# Side-chain replacements in a minibinder against a DUF6292 domain protein

The surface covered by the binder, on a DUF6292 domain-containing protein from Pseudonocardiaceae, consisted of several strands and their neighbouring loops. It combined nonpolar and hydroxyl-bearing side chains with numerous acidic ones. The 65-residue minibinder laid its first helix across this surface, with its second helix at the margin.

Target sequence: MSGLIDTDLEFWFQRGLRAYLGEVARALGFGLESCTVDVDVPVSAYLAVDWRLRRFPERDVALLWDEVHGWAVAVEAACGEEMIVLSYLGGEDILPPPREVVRFLAALRAGTREPDRPGSPVLRRAGRHQELLPLLPAR

Starting binder sequence: RRERRERAFALYEITIGLRARGALEEDVRRFQRVVREEELPLREAYEFANRILAEEGLEPIPYAP

Here is the predicted structure of the unmutated complex.
């Protein structure tokens, strides 16, 4: 059975994704403990953000990523029961350089980018996340 | 604060899981509304999402605590 081969690729994917997320977290000034990854369909992750947006002073901010929509900035509902996506980074790159993610978040923080109406961009289909392995920093 | 973020992220994951499996957007919005208004525990949110998927003939989202 090919299950052992799939397990090896899954290990390297998760390691690579965590390394990429670590690069983004470090670029934002956060530690690796800020990252949470869920390997399901679709693969997703979030980074906990320690500061709040001026427009939403009472809500926690999260930076979200998933294999279909890419990066997004969200606020947590007051009772902690849902994420409200404010904006998607967009573009065609599902795994953009960390500097692009930093720029995206900084623009929202500074108010030079407005939260836009949600229309979830679809950059790729879910279910084949191991195809992303060549794009990830660790081998 | 960390626990609250983890719940919110799990609900986000269910939402994108519904879309990825092909759920109608009106049903995704219904899921979000009901979870918010009824303050469903996470287990019940998974159960509700999977009822939506079953009604549409779609594959379930696995749930493990």
């Amino acid at each position: 059975m090919s299950g052992l081969i799939d397990t090896d690729l899954e290990f390297w994917f998760q390691r690579g994704l965590r390394a990429y997320l670590g690069e983004v977290a470090r670029a934002l000034g956060f530690g690796l403990e800020s990252c949470t990854v869920d390997v399901d369909v679709p693969v997703s992750a979030y980074l906990a953000v320690d500061w709040r947006l001026r427009r939403f002073p009472e809500r926690d901010v999260a930076l979200l990523w998933d294999e279909v929509h890419g990066w997004a900035v969200a606020v947590e509902a007051a009772c902690g029961e849902e994420m409200i996506v404010l904006s998607y980074l967009g573009g065609e790159d599902i795994l953009p350089p960390p500097r692009e993610v930093v720029r995206f978040l900084a623009a929202l923080r500074a108010g030079t980018r407005e939260p836009d109406r949600p229309g979830s961009p679809v950059l790729r289909r879910a279910g084949r996340h191991q195809e992303l392995l060549p794009l990830l920093p660790a081998r | 604060r960390r626990e609250r973020r983890e719940r919110a992220f799990a609900l986000y994951e269910i939402t994108i899981g519904l879309r990825a499996r092909g759920a109608l957007e009106e049903d995704v919005r219904r899921f979000q509304r009901v979870v918010r208004e009824e303050e469903l525990p996470l287990r019940e949110a998974y159960e509700f999402a999977n009822r939506i998927l079953a009604e549409e003939g779609l594959e379930p989202i696995p749930y493990a605590p």

All structures and outcomes described here came from computation, and no affinity was measured. Each variant was ranked against the template, meaning the best design up to that point. Residues belong to the binder unless identified as the target's.

## The margins of the interface

E39Y, in a binder loop, was predicted to be neutral. The glutamate had lain near the like charge of target E81, whereas the tyrosine rested against that residue. Elsewhere, R5 lost its packing with target D60. Relieving this repulsion brought no evident net gain, and the starting design remained the template.

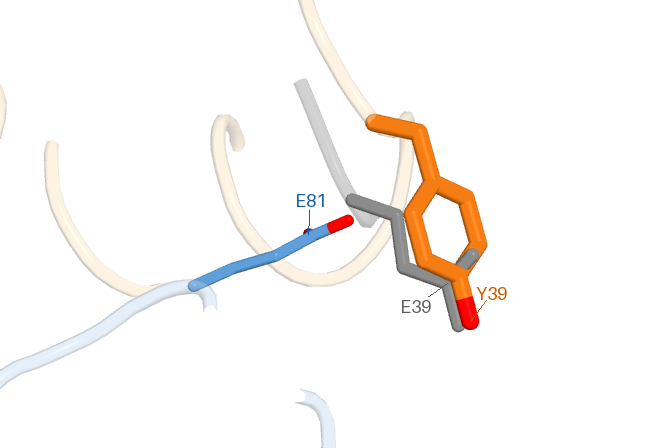
E39Y beside target E81, with the old side chain in gray, the new one in orange and the target in blue. Here and below, any dashes link polar atoms that lie close in one sampled model; the text counts only contacts that most of the models share.

E6R, in helix 1, was predicted to be tolerated, with no advantage. E6 had only grazed target Y46, and the arginine found no lasting partner, although R5 gained a hydrogen bond to that tyrosine. Position 6 appeared to contribute little with either charge.

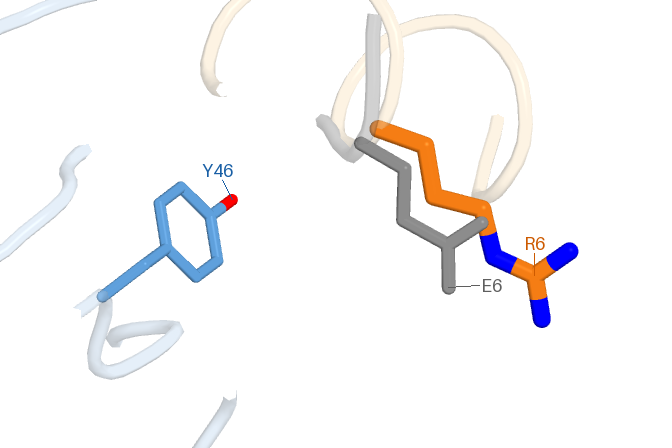
E6R near target Y46.

## Helix 1 and the adjoining face of helix 2

R1F/A8V/E13F, spanning the N-terminus and helix 1, was expected to enhance affinity. F1 had no stable contact, giving up both a salt bridge to target D60 and an approach to the like charge of target R52. A8 had touched target E82 and M83, while the larger valine reached target E76, E81 and M83. E13 had hydrogen-bonded to target S44 but sat beside the negative charge of target D38; the phenylalanine lay across target D38, S44, A45 and Y46. Nearby, F9 traded target S44 and A45 for target A62 and M83, and Y12 lost a hydrogen bond to target D66.

Exchanging a repelled carboxylate for a broad ring plausibly helped, but the contributions of the three replacements could not be separated in this variant. All three were carried forward.

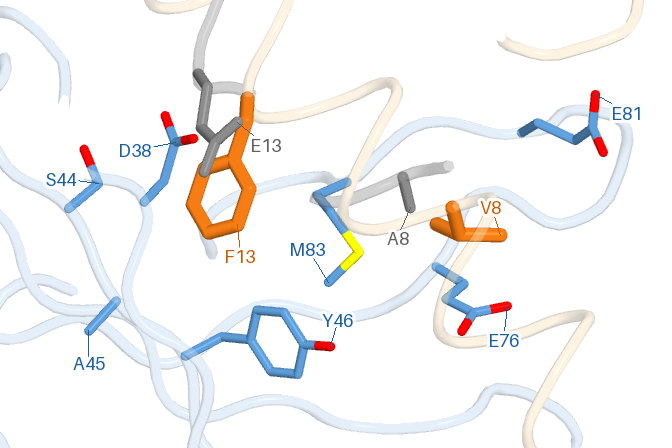
A8V/E13F with target D38, S44, A45, Y46, E76, E81 and M83.

In helix 2, R36L was predicted to be deleterious. The template's arginine had rested on target C79. Leucine touched target E81 instead, and Q32 lost contact with target E82. Removing a positive charge beside this acidic loop may have cost more than the new packing returned.

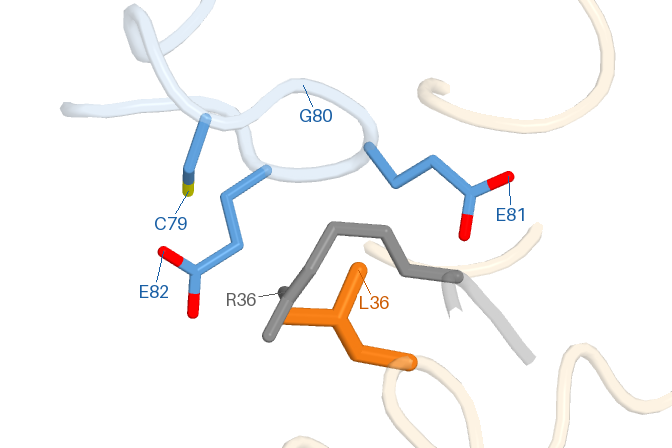
R36L beside target C79, G80, E81 and E82.

Y12E, in the middle of helix 1, was predicted to be severely damaging. The tyrosine had lain against target L64 and M83, and with glutamate the binder could no longer be placed reliably. A carboxylate is costly to strip of water and was probably a poor substitute for a ring on this hydrophobic patch.

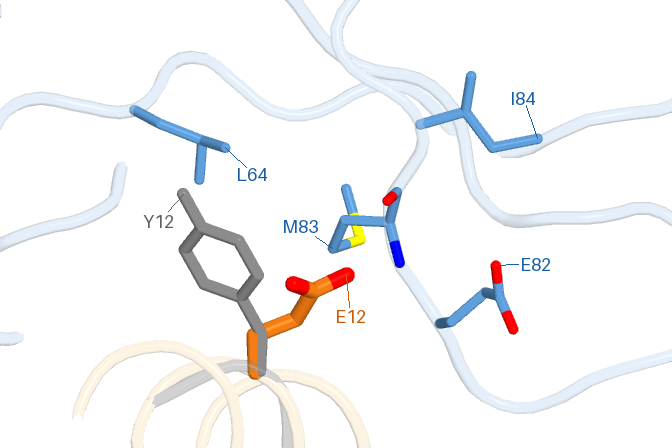
Y12E laid onto the template's pose, with target L64, E82, M83 and I84.

F9Q, one turn earlier, was expected to leave affinity essentially unchanged. Phenylalanine had contacted target Y46, A48, A62 and M83, whereas glutamine lay against target T36 and Y46 and hydrogen-bonded to the threonine. The binder shifted: R5 gained a hydrogen bond to target Y46, F13 reached target T36, V8 left target E81 and M83 for target G80, and R7 lost its salt bridge to target E81. Gains and losses apparently balanced, and the template kept F9.

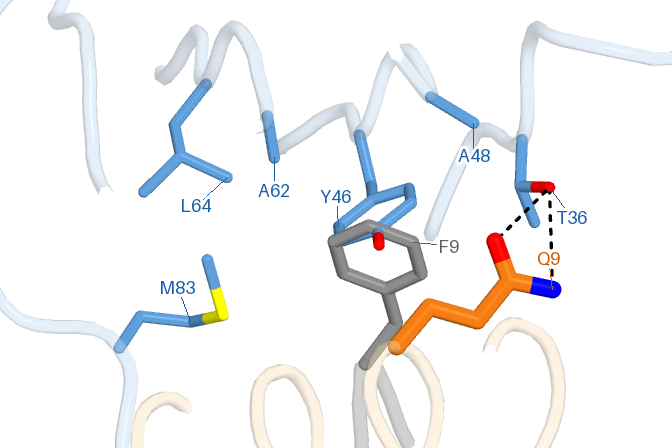
F9Q among target T36, Y46, A48, A62, L64 and M83.

The helix 1 combination R7H/V8L/Y12R was expected to reduce affinity sharply. No dependable arrangement of the complex emerged. In the template, R7 had formed a salt bridge with target E81, V8 had fitted against target E76, E81 and M83, and Y12 had covered target L64 and M83. Loss of the ring was a reasonable suspect given Y12E, although the other replacements may also have contributed.

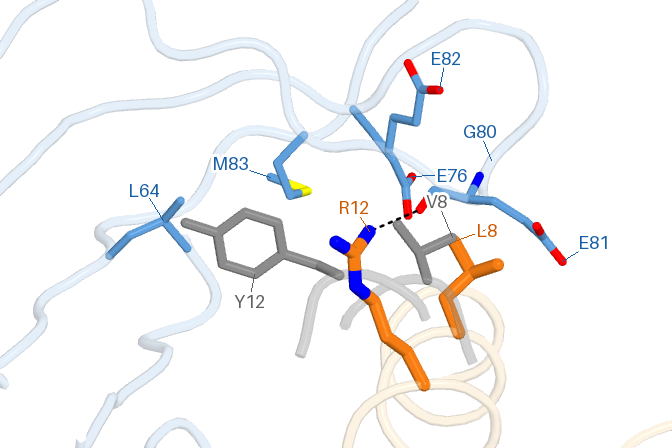
V8L/Y12R with target L64, E76, G80, E81, E82 and M83.

F9L/L11Y/F13N, in the same helix, was predicted to be strongly deleterious. It removed the rings at positions 9 and 13, which had both touched target Y46 and its surroundings, and enlarged the side chain next to target E81. The binder's position became uncertain. Reduced coverage of the strands offered one explanation, but no single replacement could be blamed.

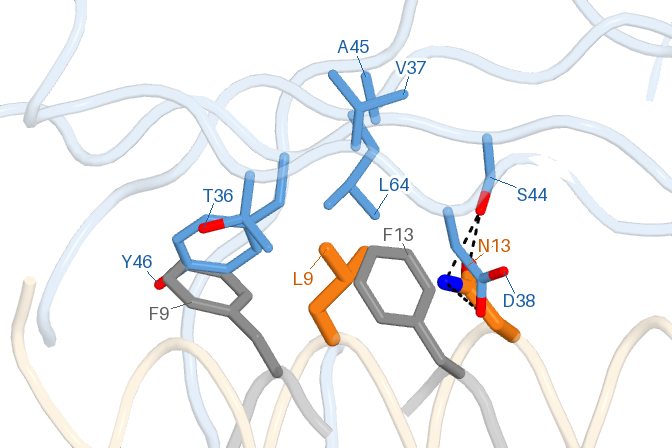
F9L/F13N with target T36, D38, S44, A45, Y46 and L64.

A large loss of affinity was expected for R5Q/F13Y/R36A, which involved both helices. R5 had hydrogen-bonded to the backbone of target V49 and V61, touched target D60 and paired with target E76. F13 had covered the strands around target S44, and R36 had met target C79. The variant removed two positive charges and added a hydroxyl to a packed ring. Any of these changes could have mattered, and the model was too uncertain to distinguish them.

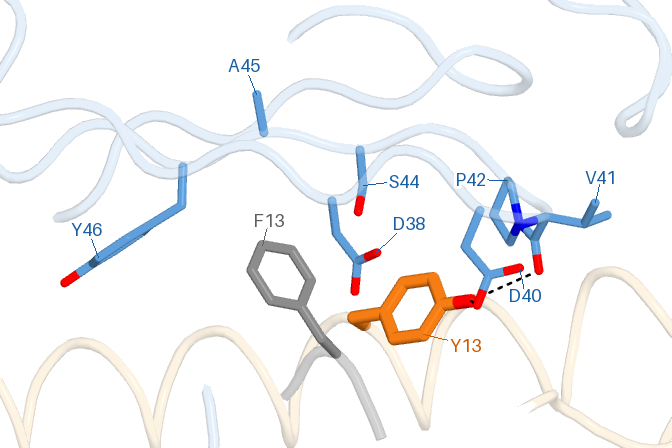
F13Y with target D38, D40, P42, S44 and Y46.

L11A, in helix 1, was predicted to be highly damaging. Leucine had leaned on target E81, and the shortened variant had no well-defined binding mode. That modest contact did not readily explain so large an effect; the leucine may also have supported the binder's own fold.

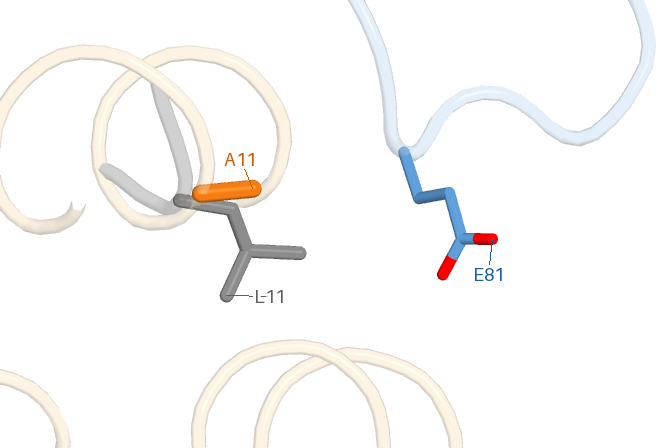
L11A next to target E81.

F9D was expected to reduce affinity greatly. It removed the ring that had met target Y46, A48, A62 and M83, and the complex could not be modelled with confidence. Since glutamine had been tolerated here, the likelier cause was the short, negatively charged side chain facing an already acidic surface.

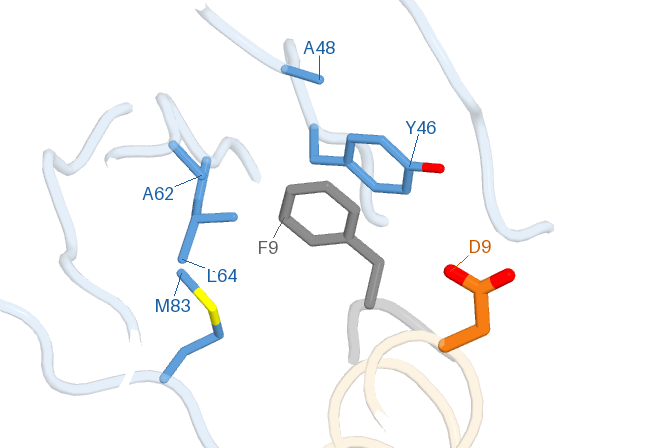
F9D superimposed on the template's pose, with target Y46, A48, A62, L64 and M83.

Near the start of helix 1, R4Y was predicted to be deleterious. The arginine had formed salt bridges with target D60 and E76, which an uncharged tyrosine could not reproduce. Their loss was the probable cause, although the variant's own contacts could not be assigned reliably.

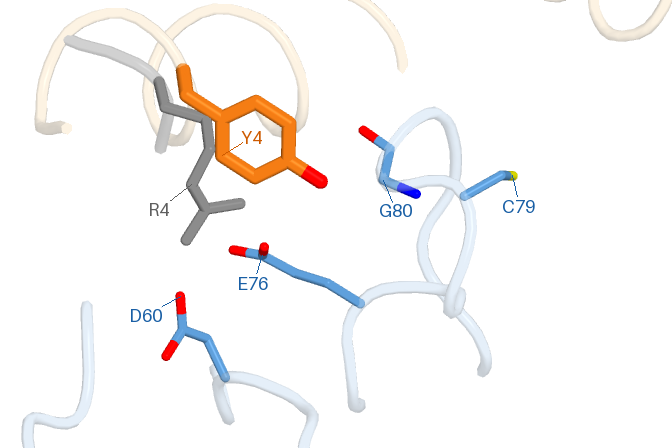
R4Y with target D60, E76, C79 and G80.

F13H was expected to reduce affinity. Histidine kept the contact with target D38, reached target D40 and hydrogen-bonded to target S44, but no longer covered target A45 and Y46. F9 also lost target A62 and M83, V8 moved from target E81 to target G80, and R5 engaged target Y46. The new polar contacts apparently did not compensate for the packing supplied by the larger, nonpolar ring.

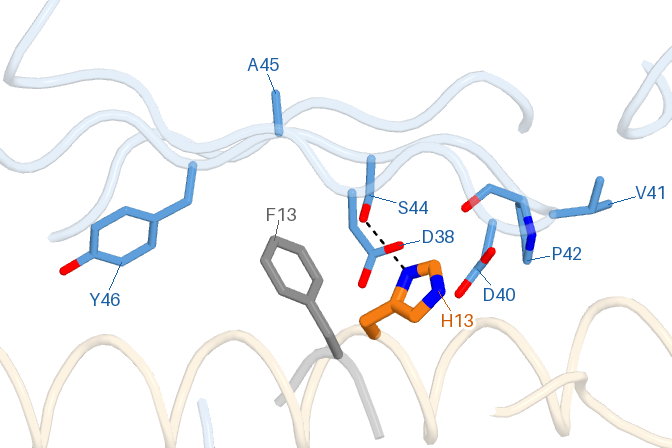
F13H with target D38, D40, S44, A45 and Y46.

F9R was predicted to be advantageous. In place of the phenylalanine's contacts with target Y46, A48, A62 and M83, arginine lay along target T36 and Y46 and hydrogen-bonded to the threonine. R5, V8 and F13 gained contacts with target Y46, G80 and T36, respectively. Meanwhile, R7 lost its salt bridge to target E81, and V8 left target E81 and M83.

These changes matched those of the neutral F9Q, which suggested that charge made the difference. The order at this position, with arginine above glutamine and phenylalanine and aspartate far below, was consistent with attraction to an acidic target. R9 entered the template.

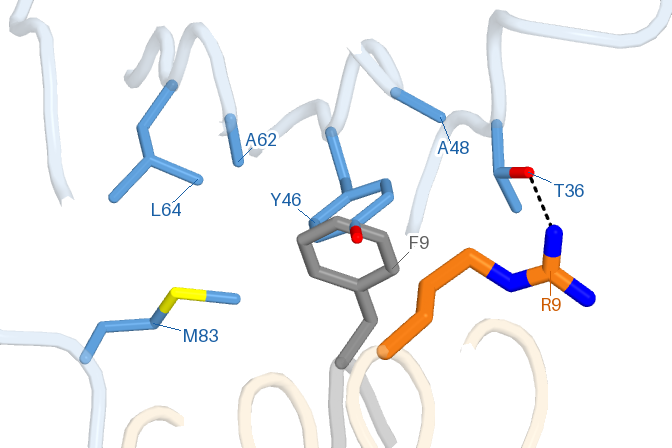
F9R among target T36, Y46, A48, A62, L64 and M83.

Farther along helix 1, G17Y was predicted to be severely deleterious. Glycine had made only glancing contact with target D40, and the tyrosine variant lacked a trustworthy placement. There may have been too little room for a bulky ring where the helix passed this target loop.

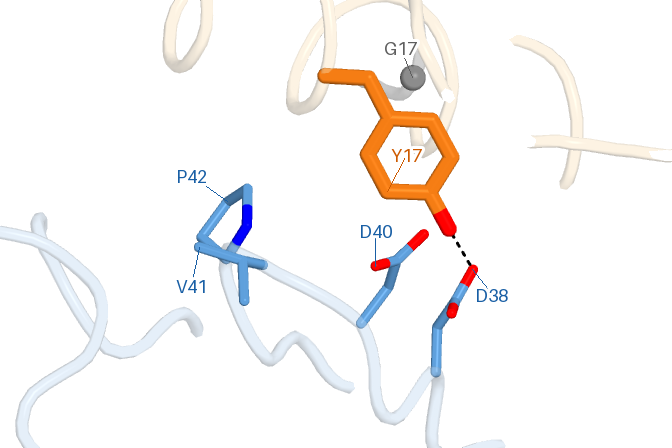
G17Y near target D38, D40, V41 and P42.

For Y12I, a steep reduction in affinity was expected. Although isoleucine is hydrophobic, putting it in place of the ring on target L64 and M83 left the binding mode unresolved. Together with Y12E, this implied a need for the reach or flat shape of tyrosine, beyond nonpolar character alone.

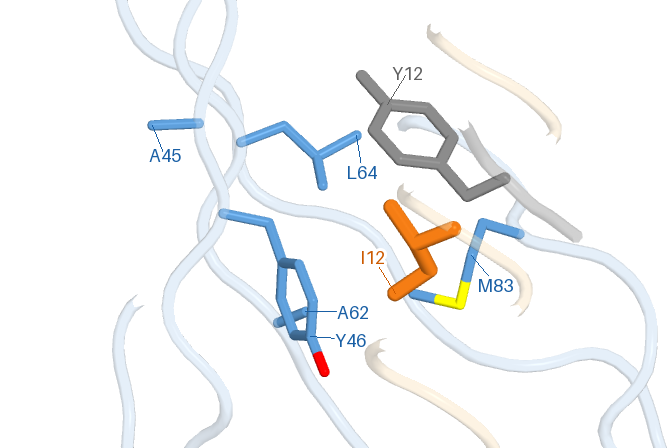
Y12I with target A45, Y46, A62, L64 and M83.

## The chain ends and helix 2

F1R, which restored the original N-terminal residue, was predicted to be beneficial and was carried forward. Neither side chain held a persistent contact with the target in this comparison, so the contacts did not explain the result. Long-range attraction or removal of an exposed hydrophobic group might have contributed.

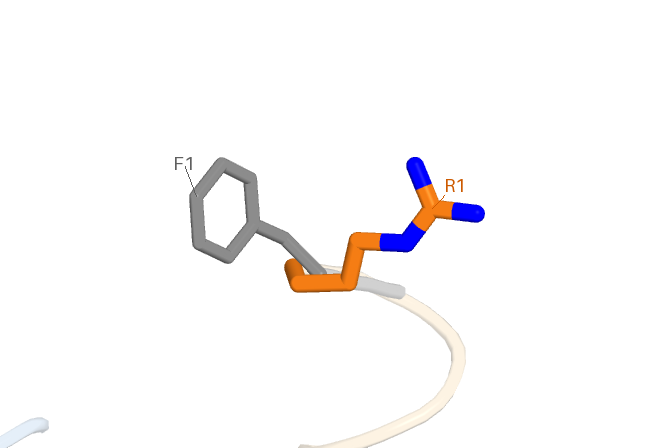
F1R, with no target residue close enough to be drawn.

Q32K, in helix 2, was predicted to be damaging. Glutamine had touched target E81 and E82. Lysine kept only the latter and formed a salt bridge with it, while R29 lost its own bridge to the same glutamate. The added charge thus seemed to displace an existing interaction while giving up some packing.

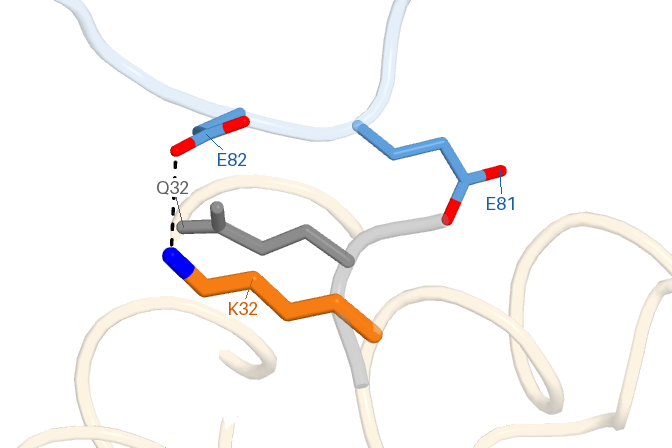
Q32K beside target E81 and E82.

Q32H/A64R, in helix 2 and the C-terminal loop, was expected to enhance affinity. Histidine retained the contact with target E82 but not target E81. A64 had had no regular partner, whereas R64 formed salt bridges with target D38 and D40 and lay against the latter. R7 and V8 regained packing with target E81, R36 lost it, and R29 lost its bridge to target E82. The new C-terminal ion pairs were a plausible source of the gain, but neither replacement was tested alone. Both were retained.

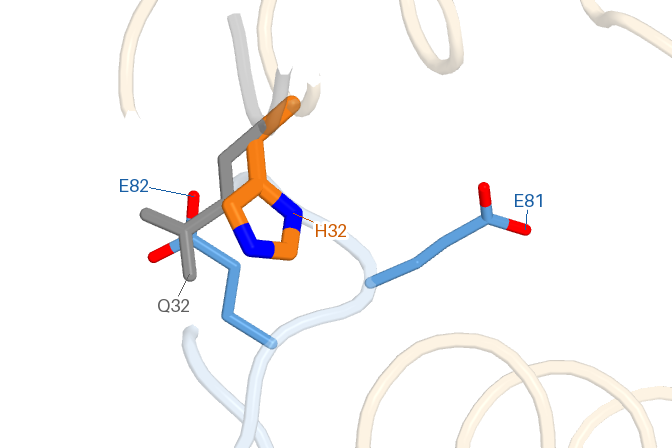
Q32H beside target E81 and E82.

## The interface as a whole

The highest-ranked design differed from the start by A8V/F9R/E13F/Q32H/A64R. It ranked far above the starting design, and its interface was predicted with confidence.

Final binder sequence: RRERRERVRALYFITIGLRARGALEEDVRRFHRVVREEELPLREAYEFANRILAEEGLEPIPYRP

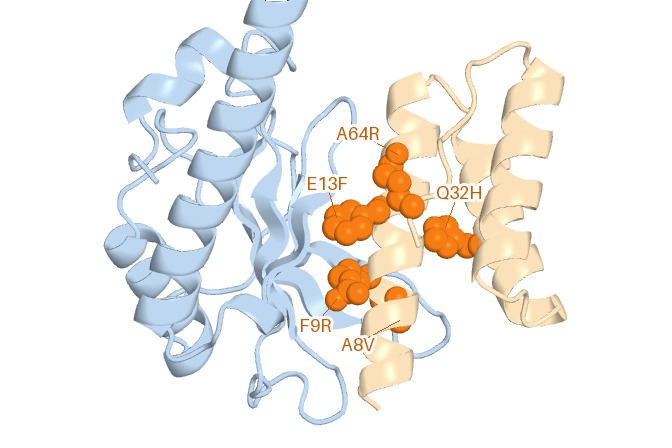
The whole final complex, with the target in pale blue, the binder in pale orange and the side chains that differ from the start as orange spheres.

The predictions favored an interface carried by helix 1, with tyrosine at position 12 on target L64 and M83 and phenylalanine at position 13 across target T36, D38, S44, A45 and Y46. Leucine was strongly preferred to alanine at position 11, and glycine to tyrosine at position 17. V8, against target E76, E81 and M83, and I16, against target P42, extended the packing, although neither was examined alone.

Around this core, the predictions favored arginines. In the final model, R4 paired with target E76, R5 with target D60 and the backbone of target V49 and V61, and R7 with target E81. R9 hydrogen-bonded to target T36, and R36 rested on target G80. At the periphery, R1 paired with target D60, R21 with target D40, and R64 with target D38 and D40. Single replacements supported arginine at positions 1, 4, 9 and 36, but added positive charge did not help at position 6, where it lacked a partner, or at position 32, where it appeared to compete for one.

The changes to avoid, according to the predictions, were loss of the ring at position 12, a smaller polar residue at 13, an acid at 9, truncation at 11, bulk at 17, and removal of the arginines at 4 and 36.